Minibinder designs against a Streptomycetaceae pyridoxamine 5'-phosphate oxidase family protein

Target sequence: MPSTAGPRQSVALDGSEALRLLGSVSLGRIVFTQHALPTIRPVNHLLDNGSIIIRTHEGSALTSHTRHSNASNGSDRPGGSEGSDGPGVVVAYEADDIDPATRLGWSVVVTGYARLVTDPRELARYRALLHPWVQQTMDYTVRIHPDLVTGIRLIAVDEPVAGPPAAE

Starting binder: SDDDDDEEAVVERYLRFMKRAIKIYAGRPDKREIFEMIFEVFAREMELELGKPLSKKNLKKFQKKWEKMLKKADDDDDDDS

Here is the predicted structure of the unmutated complex.
């Protein structure tokens, strides 16, 4: 069965379409630096008001860079709450939907800041909306604000065509 | 030559993405770690797009080019023009 379709080509997605596609699935992977090495963890997400929301046990790892940043200058910032208001950790987040038989679909990468959600109303809401596939006893809610959104769609290379096949 | 052209075109596109990331994050004190992370993510995305691993030559080329972009961004920041 590996002798499948002809060649693929890629088309770059614009940022709003890429983010919409990321929001259409619930499984992705967060990438962050841990002890100077990239670390990748699969997680479930939702997209809320332009931000990616995840629940993960990696919350303490994601906050270590926040403390490092604050400690570098001893809280010059007014009211720098180390636990709740830190500048966040820069992460990448990837989600995709690629059919393994055709090798067609899309992949989206978001780069941005990850911060803990601490507001009790938001925590309650996200717990009601986001149900991770893997049950965790210790779990943090993390918001990732997109700074850079990039994506590709993988489509079949057809002859230069008049249009797609019939609708639906 | 055909496969090399495809791989080079993909590498060039991801260098453009890296250039955008450098504009956003080059002022951060942890920028080296950030760009090493992004390099790994983009390398994986390139291999997904190509359907095969990048050659070691092209991985090294990609890394050298983004590091040169980062150094140029640092030099421009020092000029503060």
């Amino acid at each position: 069965m590996p002798s499948t379709a002809g060649p693929r080509q890629s088309v770059a997605l614009d940022g709003s379409e890429a983010l919409r596609l990321l929001g259409s699935v619930s499984l992705g992977r967060i990438v962050f630096t841990q002890h100077a090495l990239p670390t990748i963890r699969p997680v479930n997400h939702l997209l809320d008001n332009g931000s990616i929301i995840i629940r993960t046990h990696e919350g303490s790892a994601l906050t270590s860079h926040t403390r490092h940043s604050n400690a570098s200058n001893g809280s010059d910032r007014p009211g720098g709450s180390e636990g709740s208001d830190g500048p966040g950790v820069v992460v990448a987040y990837e989600a995709d939907d690629i059919d393994p038989a055709t090798r067609l679909g899309w992949s989206v990468v978001v780069t941005g800041y990850a911060r803990l959600v601490t507001d009790p109303r938001e925590l309650a809401r996200y717990r009601a909306l986001l149900h991770p596939w893997v049950q965790q006893t210790m779990d943090y809610t993390v918001r990732i604000h997109p700074d850079l959104v990039t994506g590709i769609r993988l489509i079949a290379v057809d002859e230069p065509v008049a249009g797609p096949p019939a609708a639906e | 030559s055909d496969d090399d052209d495809d791989e080079e075109a993909v590498v060039e596109r991801y260098l453009r993405f890296m250039k955008r990331a450098i504009k956003i994050y080059a002022g951060r004190p942890d920028k080296r770690e950030i760009f090493e992370m992004i390099f790994e993510v983009f390398a994986r995305e390139m291999e997904l797009e190509l359907g095969k691993p990048l050659s070691k030559k092209n991985l090294k080329k990609f890394q050298k080019k983004w590091e040169k972009m980062l150094k140029k961004a640092d030099d421009d920041d020092d000029d503060d023009s």

All structures and binding effects described here come from calculation, not experiment.

Design 1. R13T, Y25I and E33L are made in the starting binder, the first incumbent. Tyr25 packs against target Val90, Thr111 and Asp147 and hydrogen-bonds to the aspartate, Glu33 rests on target Thr33, and Arg13 only grazes the surface. Predicted affinity decreases sharply. Ile25 keeps just Val90, Leu33 lies against target Ala36, and Thr13 has no lasting contact. Losing the tyrosine's reach and hydroxyl is a plausible cause.

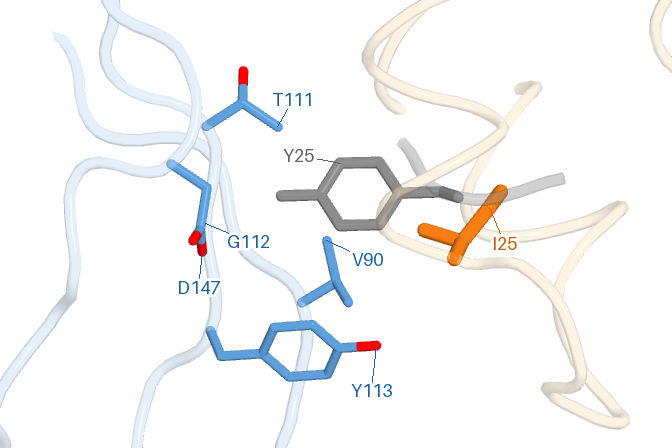
Y25I beside target Val90, Thr111 and Asp147, with the old side chain gray, the new one orange and target residues blue. In every panel, a dashed line is a polar contact in that particular model; some don't hold up in repeat predictions, and the text doesn't count them.

Design 2. Y25R replaces the same tyrosine, and E36Y changes a glutamate with no steady partner. The calculation strongly disfavors the pair. Arg25 keeps target Val90 and forms a salt bridge with Asp147, while Tyr36 brushes target Pro38. Binder Ile24, Ile38 and Leu48 each lose a contact, suggesting that the charge pair cannot make up for looser packing.

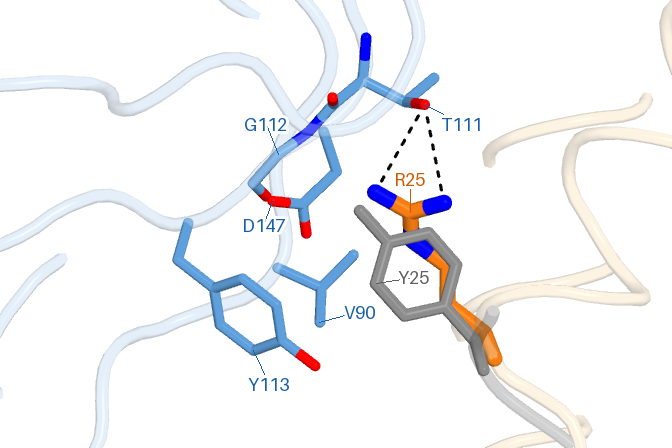
Y25R with target Val90, Thr111 and Asp147.

Design 3. F17Y adds a hydroxyl to a first-helix ring lying on target Thr150, and Y25Q removes the ring by target Val90, Thr111 and Asp147. This is a much poorer predicted binder. Tyr17 stays on Thr150. Gln25 touches Val90 and hydrogen-bonds to target Tyr113, but gives up Thr111 and Asp147, which may be the greater loss.

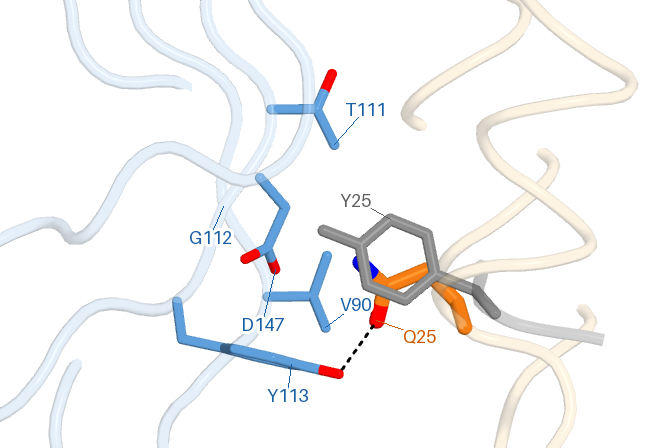
Y25Q with target Val90, Thr111, Tyr113 and Asp147.

Design 4. R20H, D30Y and E49F come together. Arg20 leans on target Leu148, and Asp30 skims target His65. Glu49, in the second helix, packs on target Ser10 and Ile152 and hydrogen-bonds to Ser10 and, through a backbone link, Arg8. The predicted effect is strongly negative. No reliable binding arrangement emerges, so contacts cannot explain it, though phenylalanine lacks the glutamate's hydrogen-bonding group.

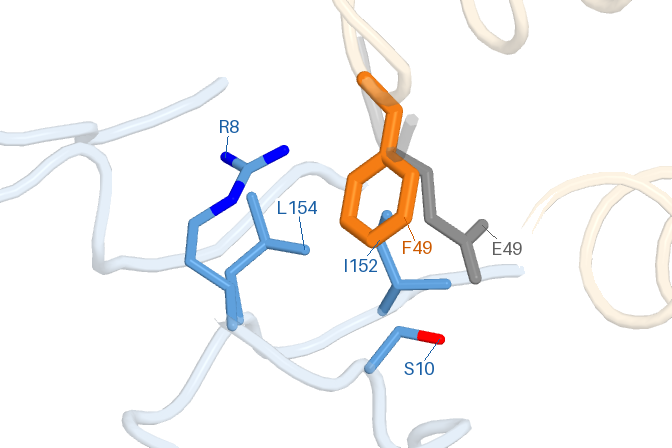
E49F laid onto the incumbent's pose, near target Arg8, Ser10 and Ile152.

Design 5. E36R reverses a charge that has no regular partner, and M37A shortens a methionine spanning target Val31, Phe32, Val90 and Val91. Predicted affinity is essentially unchanged, and the incumbent stays. Ala37 retains Val31 and Phe32, Arg36 reaches target Ala36, and binder Glu33 gains a backbone hydrogen bond with target Thr33. Either the methionine's length matters little or these gains offset its loss.

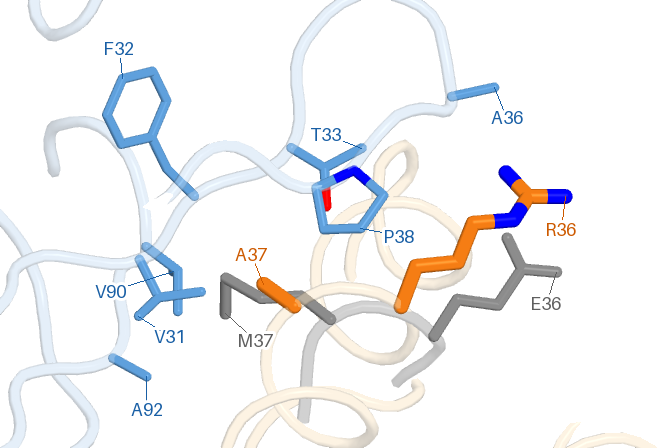
M37A and E36R with target Val31, Phe32, Ala36 and Val90.

Design 6. D30T alters the loop residue near target His65, and I34Y enlarges a side chain on target Val90. E45N replaces a glutamate that hydrogen-bonds to target Ser107 and packs on Val109, close to the like charge of Glu94. The set is predicted to diminish binding greatly. Asn45 keeps Ser107 but loses Val109, and Thr30 has no steady contact. Tyr34 stays on Val90 while binder Arg28 leaves it. Asparagine may be too short, or the new ring may crowd its neighbors.

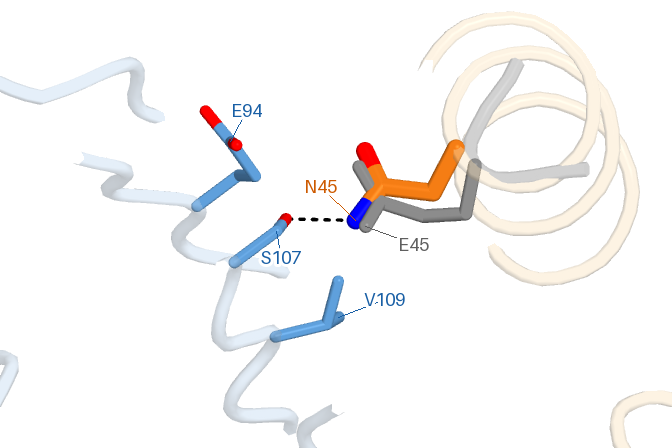
E45N with target Glu94, Ser107 and Val109.

Design 7. E33T changes the residue on target Thr33, and E49R reverses the charge beside target Arg8, Ser10 and Ile152. Predicted affinity decreases steeply. The model cannot place the binder with confidence, so repulsion between the two arginines is only a guess.

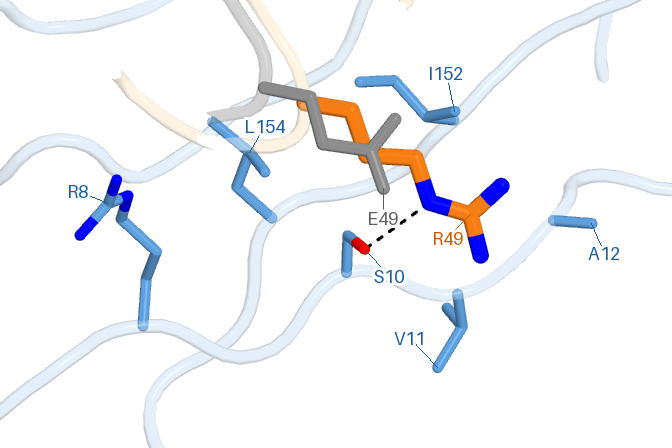
E49R with target Arg8, Ser10 and Ile152.

Design 8. F42L removes a ring that packs on target Val109, and E49P replaces the glutamate bonded to target Arg8 and Ser10. The calculation disfavors this design. Leu42 only grazes target Thr150, although binder Phe17 gains target Thr111, Leu148 and Val149. Pro49 keeps Ile152 but neither hydrogen bond, which may explain the decline, along with proline's poor fit in a helix.

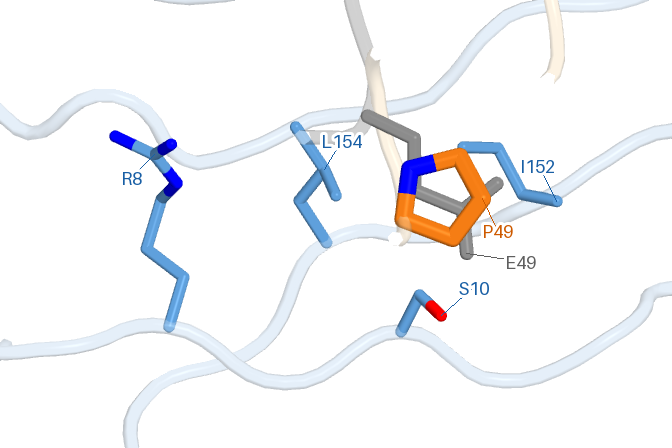
E49P with target Arg8, Ser10 and Ile152.

Design 9. V10I changes a residue without steady target contact, while M37Q and L48D make two hydrophobic residues polar. Met37 covers the target's Val31 and Val90 patch, and Leu48 packs on target Ile98 and shares a backbone hydrogen bond with Arg8. The result is a far poorer predicted binder. It docks differently, with Gln37 on target Ala128 and neither Ile10 nor Asp48 engaged. The original site probably suits nonpolar groups at these points.

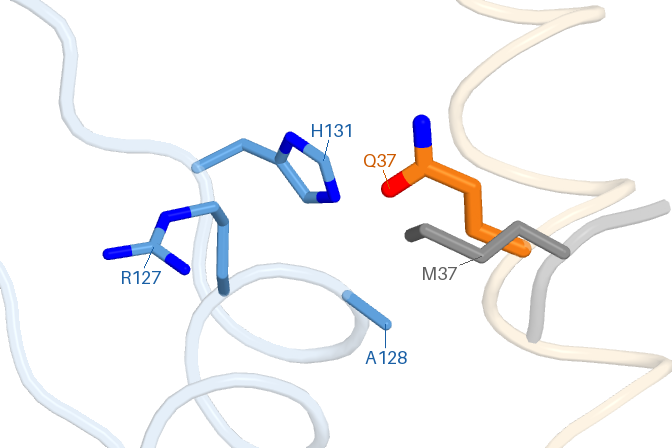
M37Q near target Arg127, Ala128 and His131, with the old binder laid onto the new pose.

Design 10. Y25Q, I34F and E45Q alter the tyrosine bonded to target Asp147, the isoleucine on target Val90 and the glutamate bonded to target Ser107. The predicted effect is large and negative. With no dependable pose, contacts offer no explanation, though the lost tyrosine and the ring at position 34 echo designs 3 and 6.

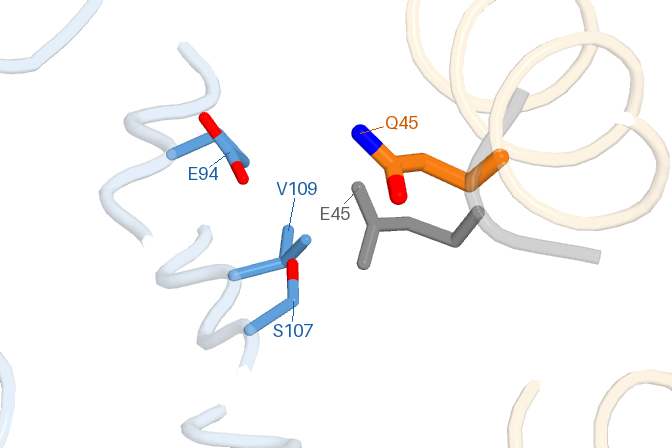
E45Q laid onto the incumbent's pose, near target Glu94, Ser107 and Val109.

Design 11. Y25H puts a smaller ring by target Val90, Thr111 and Asp147, and L48F replaces the leucine on target Ile98. The pair is heavily disfavored by the calculation. The binder's placement is uncertain and the cause unresolved, but histidine cannot match the reach of tyrosine's hydroxyl.

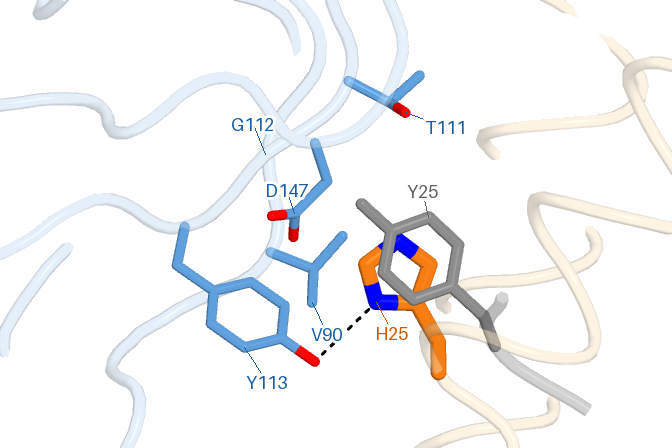
Y25H with target Val90, Thr111 and Asp147.

Design 12. R20Y and L48T replace the side chains resting on target Leu148 and Ile98, respectively. Predicted affinity decreases greatly. Again no trustworthy complex forms to explain why. Threonine is shorter than leucine and less suited to a helix, which could contribute.

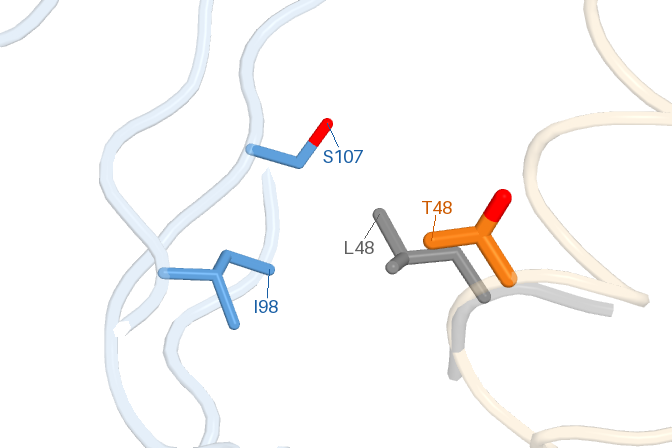
L48T laid onto the incumbent's pose, near target Ile98 and Ser107.

Design 13. R20Q and L48E revisit those positions, and R28K changes a loop arginine lying across target Val90 and Tyr113. They are predicted to diminish binding severely. Gln20 holds Leu148, but Lys28 scarcely reaches Tyr113. Glu48 loses Ile98 and sits near target Glu94 and Asp96, where repulsion likely adds to the cost of lost packing.

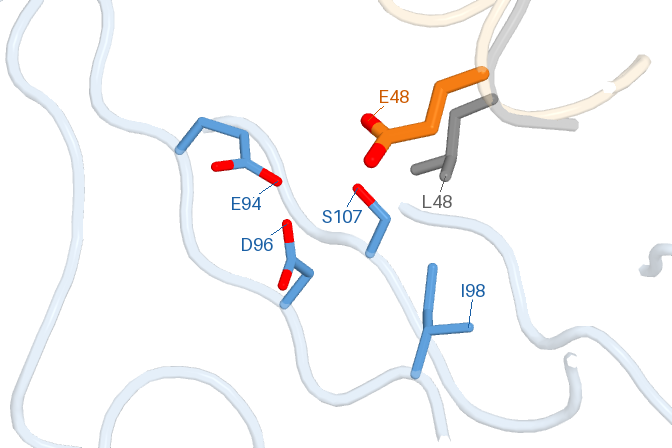
L48E with target Glu94, Asp96 and Ile98.

Design 14. D6E changes a residue with no steady contact, E33A trims the one on target Thr33, and E45Q neutralizes the glutamate on target Ser107 and Val109, near Glu94. This is a better predicted binder and becomes the incumbent. Glu6 remains unengaged, and Ala33 keeps Thr33. Gln45 retains Val109 and hydrogen-bonds to Thr150 and to both the side chain and backbone of Ser107. Binder Tyr25 adds target Thr111 as a hydrogen-bond partner and packs on Tyr113, while Glu49 loses its link to target Arg8. Glutamine plausibly relieves repulsion while keeping the length that asparagine lacks. It is never tested alone, however, and design 10 shows that it cannot offset every accompanying mutation.

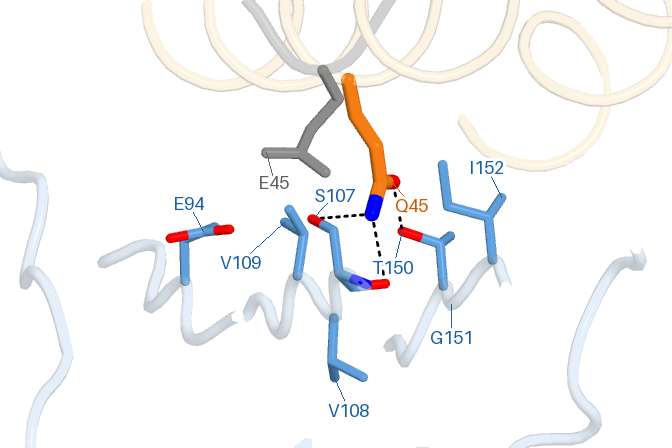
E45Q with target Glu94, Ser107, Val109 and Thr150.

Design 15. On the new incumbent, E40M replaces a glutamate without a lasting partner, and F42L removes the ring now on target Val109 and Thr150. Predicted affinity increases, and both mutations are carried forward. Met40 packs against target Pro38 and Ile40, probably extending the hydrophobic interface. Leu42 only brushes Thr150, but binder Phe17 gains target Thr111 and Val149, and Gln45 gains Ile152. Phe17 spreads similarly in design 8, so the smaller leucine may give it room.

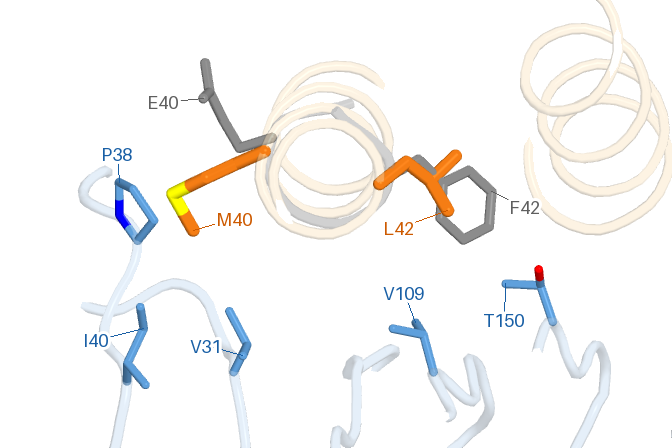
F42L and E40M with target Pro38, Ile40, Val109 and Thr150.

Design 16. R13K swaps an arginine that skims target Ser10, and I34V shortens the isoleucine on target Val90. The predicted effect is neutral, leaving the incumbent in place. Lys13 grazes target Ser10 and Ile152, and Val34 keeps Val90, so these conservative changes seem to preserve what matters.

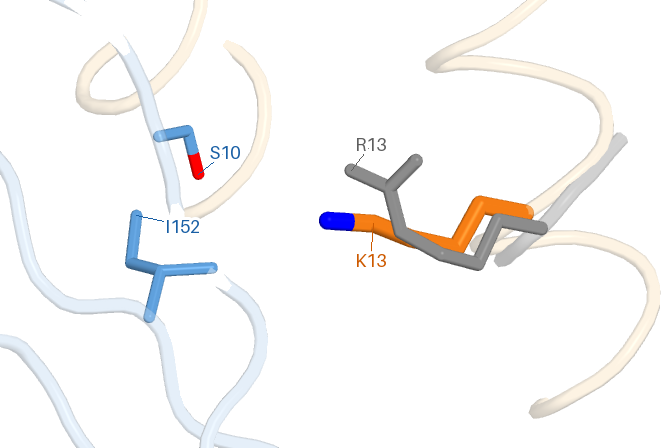
R13K with target Ser10 and Ile152.

Design 17. Y25M, R28Q and I34M change three residues around target Val90. Tyr25 now hydrogen-bonds to target Thr111, Asp147 and the Gly112 backbone, while Arg28 bonds to the target Gly88 backbone and packs on Tyr113. The calculation disfavors the set. Gln28 keeps the arginine's contacts and adds target Val89 and a bond to the Val90 backbone, and Met34 stays on Val90. Met25 touches only Val90, however, and binder Phe17 loses target Thr111, Leu148 and Val149. The missing tyrosine network is the likeliest cause.

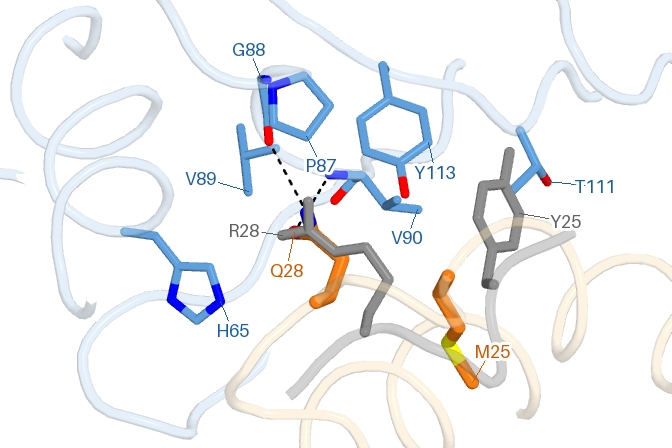
R28Q and Y25M with target Gly88, Val90, Thr111 and Tyr113.

Design 15 is the best predicted binder overall, with a confidently modelled interface. It carries D6E, E33A, E40M, F42L and E45Q.

Final binder: SDDDDEEEAVVERYLRFMKRAIKIYAGRPDKRAIFEMIFMVLARQMELELGKPLSKKNLKKFQKKWEKMLKKADDDDDDDS

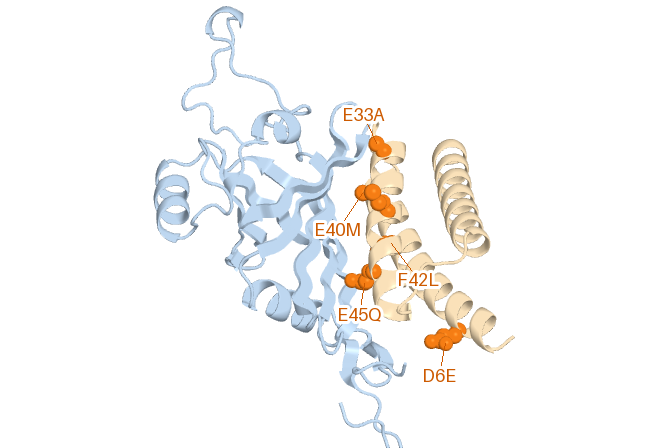
The final complex, with the target pale blue, the binder pale orange and the side chains that differ from the start as orange spheres.

The predictions favor a binder that covers the target's strands with hydrophobic side chains and well-placed hydrogen bonds. From the first helix, Tyr25 supplies a ring over target Val90 and Tyr113 and bonds to Thr111, Gly112 and Asp147. Every design replacing it has lower predicted affinity, though each carries other mutations. Phe17 covers target Thr111 and Leu148 through Thr150, and loop residue Arg28 lies across target Val90 and Tyr113.

Along the second helix, the calculations favor isoleucine or valine at 34, methionine at 40 paired with leucine at 42, and leucine at 48. Met37 and Val41 cover target Val31, although alanine at 37 is tolerated alongside Arg36. Position 45 appears to suit a neutral amide long enough to reach target Ser107 and Thr150, while Arg44 forms salt bridges with target Glu94 and Asp96. Glu49 keeps its bond to target Ser10, and no design replacing it is favored. The predictions argue against acids near the target's Glu94 and Asp96, aromatic rings at binder position 34, and giving up Tyr25 or Leu48.